Mutating a nanobody against a bacterial coiled coil protein

The target was a coiled coil domain-containing protein from a Chromatiaceae bacterium.

Target sequence: MTTREEYLQKLKSQLDQWNADIKVLEGKAEEAQAQAAEEYHKQLDSLRSMRDDATKRYAEIQDATTDAWHEIMKATDRAWDAWIDAFTQARSKIAKDDK

Starting nanobody, numbered sequentially along the chain: QVQLQESGGGLVQAGGSLRLTCALSERNPNINALGWFRQPPGKEREFVASLRSFTGRTHYTDSVKGRFTISRDNAENTLYLQMNSLKTEDTAVYYCAAAFLARARRPEQYQYWGQGTQVTVSS

Predicted complex (target, then binder):
């Protein structure tokens, strides 16, 4: 079992990476023309929503009672794979577009 | 470029156990799933088990549930497959693999592959 502090450190590290990913995508949206920029902005809206949800879960786990934080962790873990895959797909699309 | 190297395969009698090991050459923060696949004789490569890097959540194909355990040692950057109660139908070449997607379950979703290790289960 992971301690709360270990879990929060892992979550914070991942959030920092996602914030960096969002900044890269924001730069791509600024450089893109017309329809391509529209696609980046739609993707950004989704990714920002997921980043915001994860940030909220971080705060909830940080503030939770000893009895409650494990349940919040379990719910966060169930959502986490979808968040990871959304950011992974975004990075993959950027790599394809750069070729 | 991460490289994967399997070991621990061999010949074992039905009911026996084997532990497969997969060494990863480097850490890659973009790898979000680790998995084991197998290719039985004359068949296509099929999913056996996966482990999600962040959550540690595991998933198994139905035919191995309760008998096989996927695990890892982060300090040694190593993936394991403990295979218990082996059956003749478990005979296959076993491959470890790594994916960028956390929910990768099909072989085409995995980016890095080992060379494979033969497991033969005799009756």
């Amino acid at each position: 079992m992971t301690t709360r502090e270990e879990y929060l450190q892992k979550l914070k590290s991942q959030l920092d990476q996602w914030n960096a990913d969002i900044k890269v995508l924001e730069g791509k949206a600024e450089e893109a023309q017309a329809q391509a920029a529209e696609e980046y902005h739609k993707q950004l809206d989704s990714l920002r929503s997921m980043r915001d949800d994860a940030t909220k879960r971080y705060a909830e786990i940080q503030d939770a009672t000893t009895d409650a934080w494990h349940e919040i962790m379990k719910a966060t873990d169930r959502a986490w794979d979808a968040w990871i895959d959304a950011f992974t797909q975004a990075r993959s699309k950027i790599a394809k577009d750069d070729k | 470029q991460v490289q994967l190297q399997e070991s621990g395969g061999g010949l074992v009698q039905a009911g026996g156990s084997l532990r497969l090991t997969c060494a990863l050459s480097e850490r890659n923060p973009n790898i979000n799933a680790l998995g084991w696949f197998r290719q039985p004789p004359g068949k296509e490569r099929e999913f056996v088990a996966s482990l999600r890097s962040f959550t540690g959540r595991t998933h198994y194909t139905d035919s191995v549930k309760g008998r096989f355990t996927i695990s890892r040692d982060n300090a040694e950057n190593t993936l394991y497959l403990q295979m218990n109660s082996l059956k003749t139908e478990d005979t296959a070449v076993y491959y470890c693999a790594a994916a960028f997607l956390a929910r990768a379950r099909r072989p085409e979703q995995y980016q890095y592959w080992g060379q494979g290790t033969q497991v033969t289960v005799s009756s």

All structures and binding outcomes here were computed by a predictive model, and none was measured in an experiment.

The first mutant put threonine in place of the nanobody's Asn32, tryptophan in place of Leu101 and isoleucine in place of Arg103. It scored far below the starting design. In the CDR3 loop, Arg103 had formed a salt bridge with the target's Asp85, which isoleucine cannot do, and Leu101 had rested on the same helix. Asn32, in CDR1, had touched the target's Ile84. The model could not place this mutant reliably, so the cause stayed uncertain.

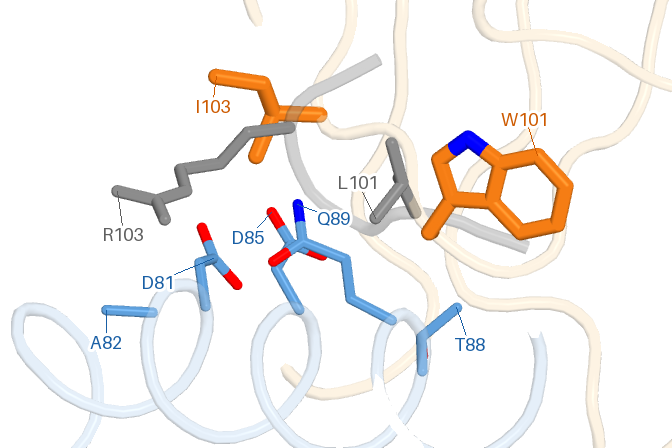
Tryptophan in place of Leu101 and isoleucine in place of Arg103 are overlaid on the earlier pose, with old side chains gray, new ones orange and target residues, including Asp85, blue. Here and below, any dashes link polar atoms that lie close in one sampled model; the text follows the consensus of the predictions, so the two can differ.

Next came arginine in place of Asn30 and histidine in place of Thr55. Computed binding went up. In CDR1, Asn30 had only grazed the target's Arg91, whereas the longer arginine lay against it, despite their like charges, and made a salt bridge with the target's Asp21. In CDR2, Thr55 had touched the target's Asp77, while histidine met Trp80 and hydrogen-bonded to Asp81. Either new bond to an acidic residue may have helped, and both mutations entered the running best.

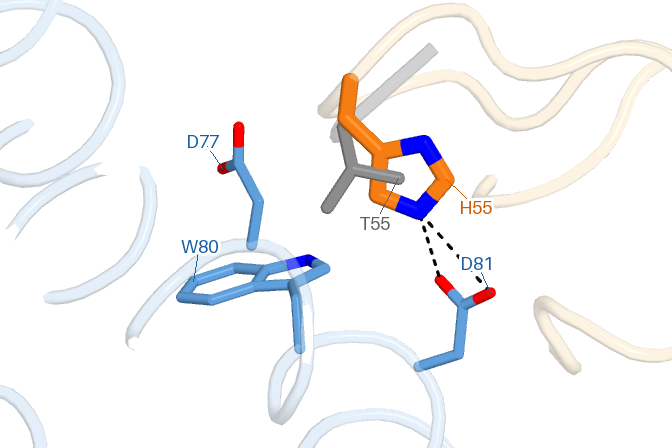
Histidine in place of Thr55 is shown with the target's Asp77, Trp80 and Asp81.

Lysine in place of Arg30, proline in place of Asn32 and tyrosine in place of Arg57 were together strongly disfavored by the calculation. No dependable complex emerged. Lysine kept the positive charge and Arg57 had no steady contact, so one suspect was the proline, which may have distorted CDR1 beside the target's Ile84.

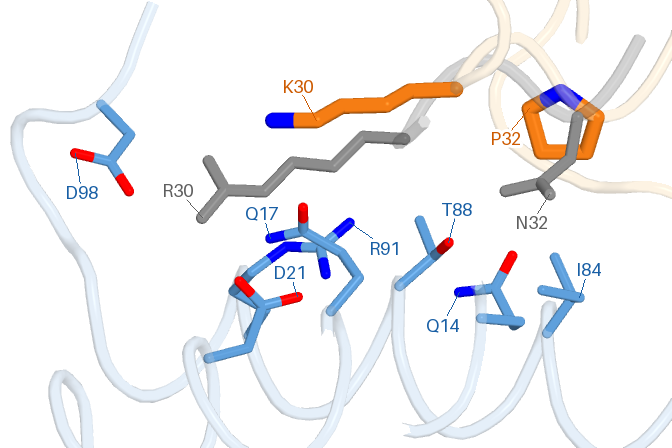
Lysine in place of Arg30 and proline in place of Asn32 appear with the target's Asp21, Ile84 and Arg91.

With isoleucine in place of Asn32 and asparagine in place of Ala102, computed binding fell sharply. Ala102 had sat against the target's Asp81, with a backbone hydrogen bond to Asp85. A larger side chain may not have fitted there, though the mutant's position was too uncertain to tell.

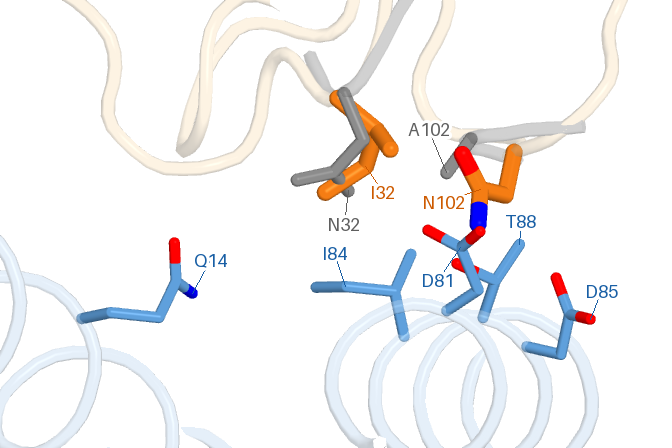
Asparagine in place of Ala102 and isoleucine in place of Asn32 appear with the target's Asp81, Ile84 and Asp85.

Another mutant carried tyrosine in place of Arg52 and alanine in place of Phe100. It scored far below the running best. Arg52 had made a salt bridge with the target's Asp81, and Phe100 had leaned on the target's Lys99. Without a trustworthy structure, the contacts could not say which mutation mattered.

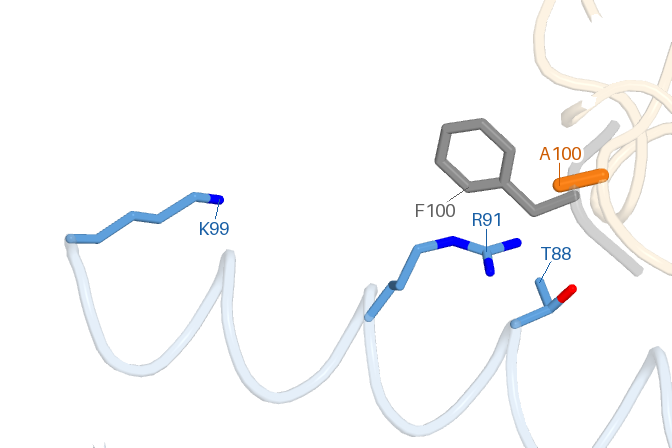
Alanine in place of Phe100 is shown with the target's Thr88, Arg91 and Lys99.

Alanine in place of Ser53, tryptophan in place of Phe54 and histidine in place of Phe100 followed. The calculation favored this mutant, which became the running best. Tryptophan kept phenylalanine's contacts with the target's Tyr7, Lys10, Leu11 and Trp80, reached Gln14 and hydrogen-bonded to Asp77. Its larger ring, which carries a hydrogen bond donor, plausibly suited this greasy patch with an acidic edge, but it was not tested alone. Ala53 made no steady contact, His100 just brushed the target's Thr88, and His55 lost touch with the target's Trp80.

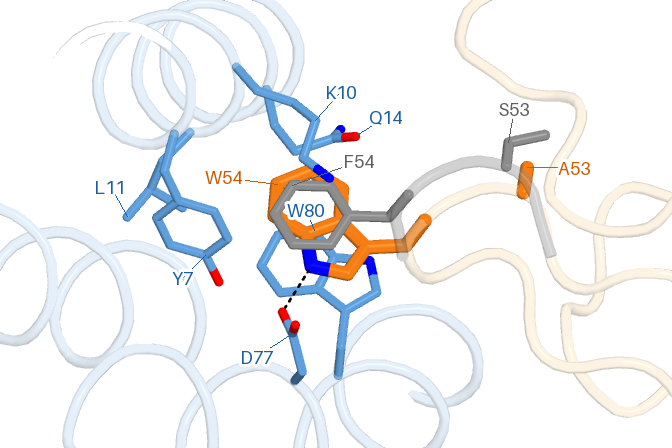
Tryptophan in place of Phe54 and alanine in place of Ser53 appear with the target's Tyr7, Leu11, Asp77 and Trp80.

Leucine in place of Pro29, proline in place of Trp54 and serine in place of His55 sent computed binding far down. Pro54 touched only the target's Trp80 and Ile84, giving up the helix that carries Tyr7. Ser55 lacked the hydrogen bond to the target's Asp81, and Leu29 scarcely reached the target's Gln17. Small gains at the nanobody's Arg30 and Ala102 apparently could not compensate.

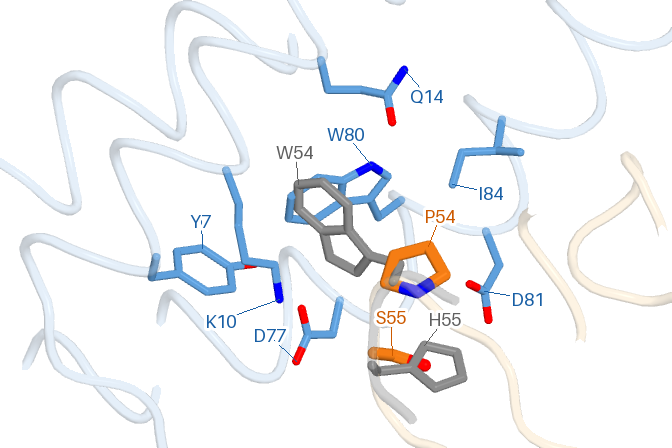
Proline in place of Trp54 and serine in place of His55 appear with the target's Tyr7, Asp77, Trp80 and Ile84.

A mutant with asparagine in place of Arg30 and proline in place of Arg52 was heavily disfavored. The salt bridges to the target's Asp21 and Asp81 both vanished. Trp54 also lost its contacts with the target's Leu11 and Asp77, while His55 picked up the target's Thr2, Tyr7 and Met73, suggesting that CDR2 had shifted.

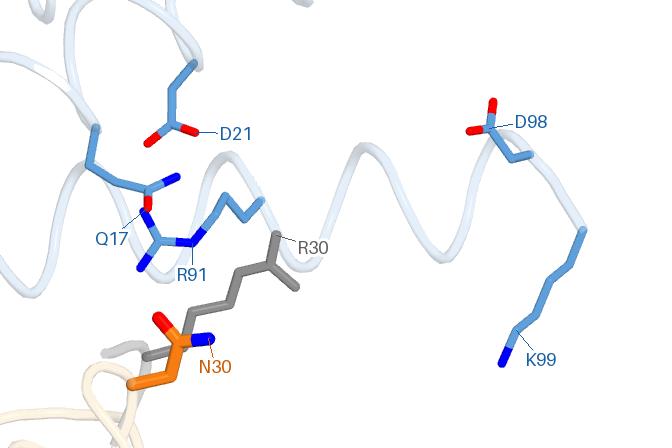
Asparagine in place of Arg30 is shown with the target's Gln17, Asp21 and Arg91.

Aspartate in place of Asn32, paired with valine in place of His55, scored far below the running best. The model found no convincing arrangement. Valine's side chain could not have kept the hydrogen bond to the target's Asp81, and aspartate may have been repelled by that acidic helix.

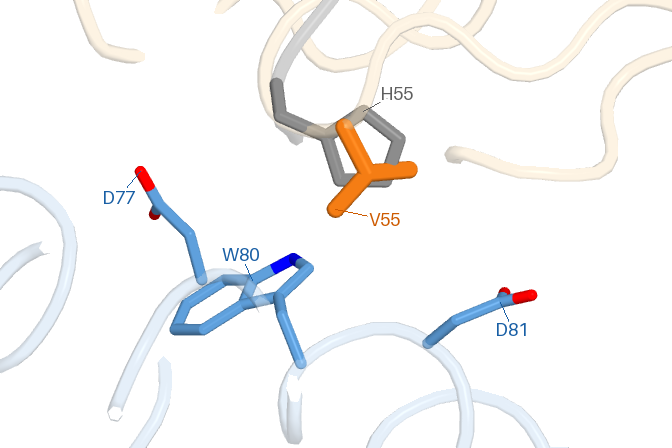
Valine in place of His55 is shown with the target's Asp77, Trp80 and Asp81.

Then came tyrosine in place of Arg57 and leucine in place of Arg103. Computed binding dropped steeply, with no settled placement on the target. Since Arg57 had no lasting contact, the likelier cause was putting a hydrocarbon side chain where Arg103 had met the target's Asp81 and Asp85.

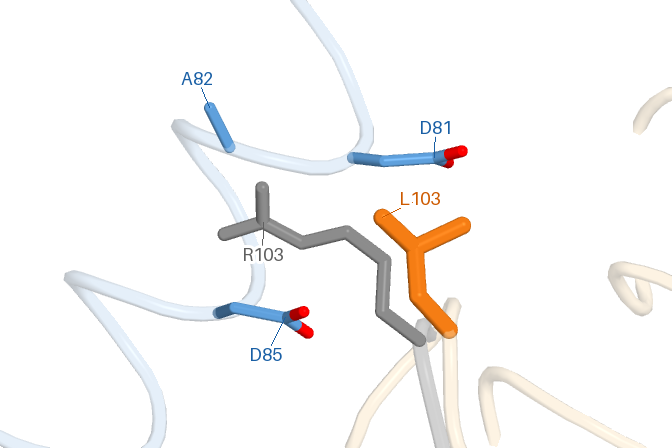
Leucine in place of Arg103 is overlaid on the earlier pose beside the target's Asp81, Ala82 and Asp85.

The next mutant combined phenylalanine in place of Pro29, phenylalanine in place of Trp54 and glycine in place of His55. The calculation strongly disfavored it. Phe29 gained a contact with the target's Asp21, but Phe54 let go of the target's Leu11, Gln14 and Asp77, and Gly55 held nothing steadily. The CDR2 losses probably dominated.

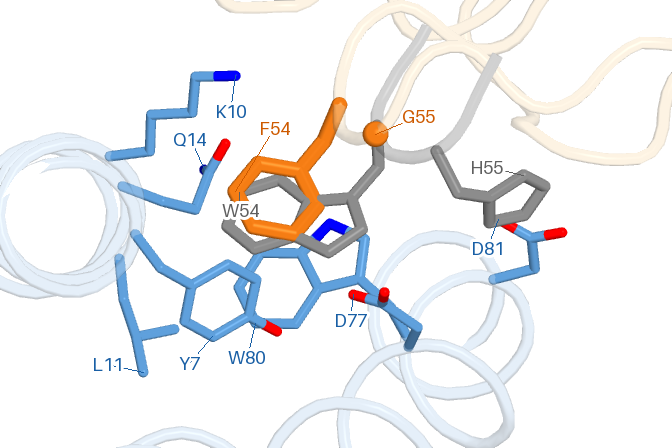
Phenylalanine in place of Trp54 and glycine in place of His55 appear with the target's Tyr7, Leu11, Trp80 and Asp81.

With threonine in place of Asn32, threonine in place of Leu101 and isoleucine in place of Tyr112, the nanobody scored far below the running best. Its binding position was unresolved. Threonine may have been too short to cover the target's Asp85 and Thr88 as Leu101 had, but Asn32 could equally have mattered. Tyr112 had made no steady contact.

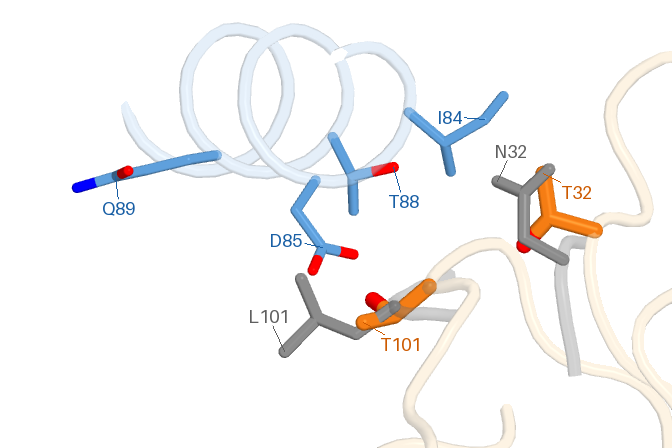
Threonines in place of Leu101 and Asn32 appear with the target's Ile84, Asp85 and Thr88.

Leucine in place of His100 and methionine in place of Leu101 left computed binding essentially unchanged, and the running best stood. Leu100, like histidine, only skimmed the target's Thr88. Met101 kept leucine's contacts and added the target's Gln89, so one medium-sized hydrophobic side chain seemed to stand in for another.

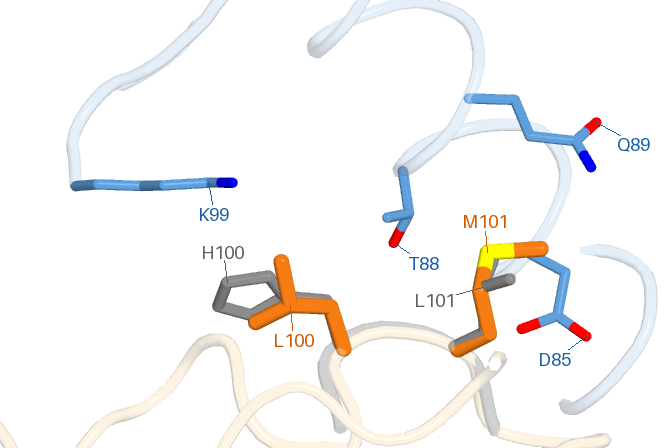
Methionine in place of Leu101 and leucine in place of His100 appear with the target's Asp85, Thr88 and Gln89.

Serine in place of Pro29, asparagine in place of Arg52 and glutamate in place of Gln111 scored above the running best and were carried forward. Ser29 hydrogen-bonded to the target's Gln17, where proline had merely rested. Asn52 traded the salt bridge with the target's Asp81 for a hydrogen bond, so a charge there appeared dispensable. Arg30 gained contact with the target's Gln17, and Ala102 with its Ile84. Glu111 had no steady partner, leaving any contribution from it unexplained.

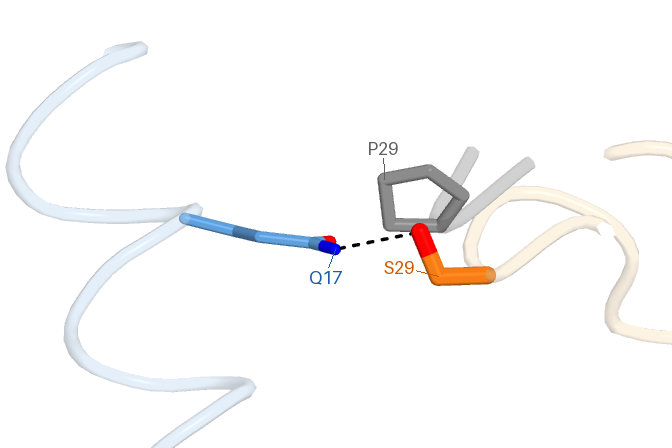
Serine in place of Pro29 is shown with the target's Gln17.

Threonine in place of Arg30 and lysine in place of Arg103 were strongly disfavored as a pair. Thr30 made no lasting contact, and Lys103, although positive, formed no salt bridge with the target's Asp85. Hydrogen bonds from Ser29 and His100 to the target also disappeared. Charge alone seemed unable to reproduce the reach and shape of Arg103.

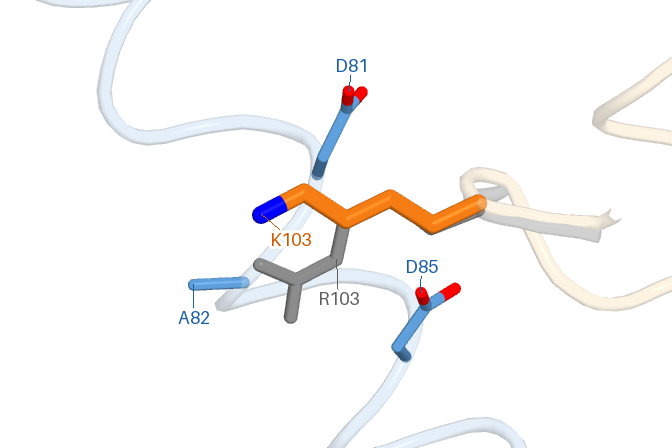
Lysine in place of Arg103 is shown with the target's Asp81, Ala82 and Asp85.

A further mutant had glutamine in place of Arg30, tyrosine in place of Leu101 and threonine in place of Arg103. Computed binding went down by a wide margin. Tyr101 added the target's Gln89, and Thr103 still hydrogen-bonded to the target's Asp85. The likely costs were the missing salt bridges to Asp21 and Asp85, and Ser29's lost bond to the target's Gln17.

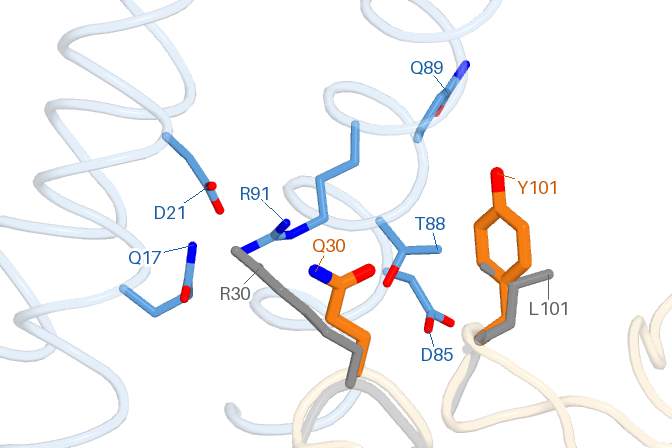
Tyrosine in place of Leu101 and glutamine in place of Arg30 appear with the target's Asp21, Asp85, Gln89 and Arg91.

The best design overall scored far above the start, differing from it by Ser29, Arg30, Asn52, Ala53, Trp54, His55, His100 and Glu111.

Its sequence: QVQLQESGGGLVQAGGSLRLTCALSERNSRINALGWFRQPPGKEREFVASLNAWHGRTHYTDSVKGRFTISRDNAENTLYLQMNSLKTEDTAVYYCAAAHLARARRPEQYEYWGQGTQVTVSS

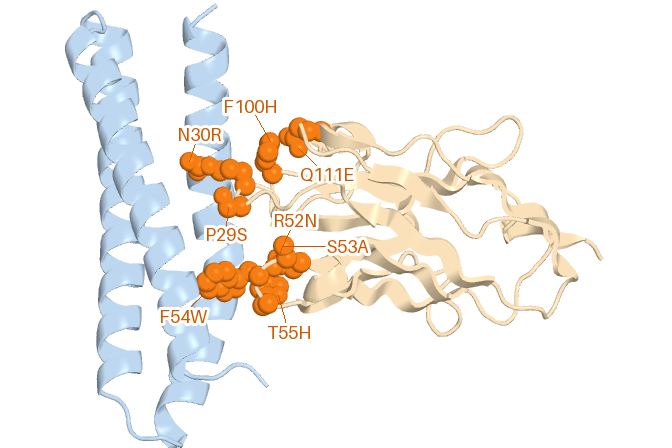
The whole final complex shows the target in pale blue, the nanobody in pale orange and the changed side chains as orange spheres.

Against this target, the predictions favored a large aromatic side chain supported by partners for the target's aspartates. The nanobody's Trp54 covered the target's Tyr7, Lys10, Leu11 and Trp80 and bonded to Asp77. Arginines at nanobody positions 30 and 103 paired with the target's Asp21 and Asp85, while polar side chains at 52 and 55 bonded to its Asp81, and serine at 29 to its Gln17. The favored designs also kept Asn32, a small Ala102 and a medium-sized hydrophobic residue at 101, whereas position 100 was more tolerant.

The predictions disfavored mutants that replaced Arg30 or Arg103, shrank positions 54 and 55, put proline into CDR2 or altered Asn32. Because every mutant combined mutations, these preferences remained inferences about the individual positions.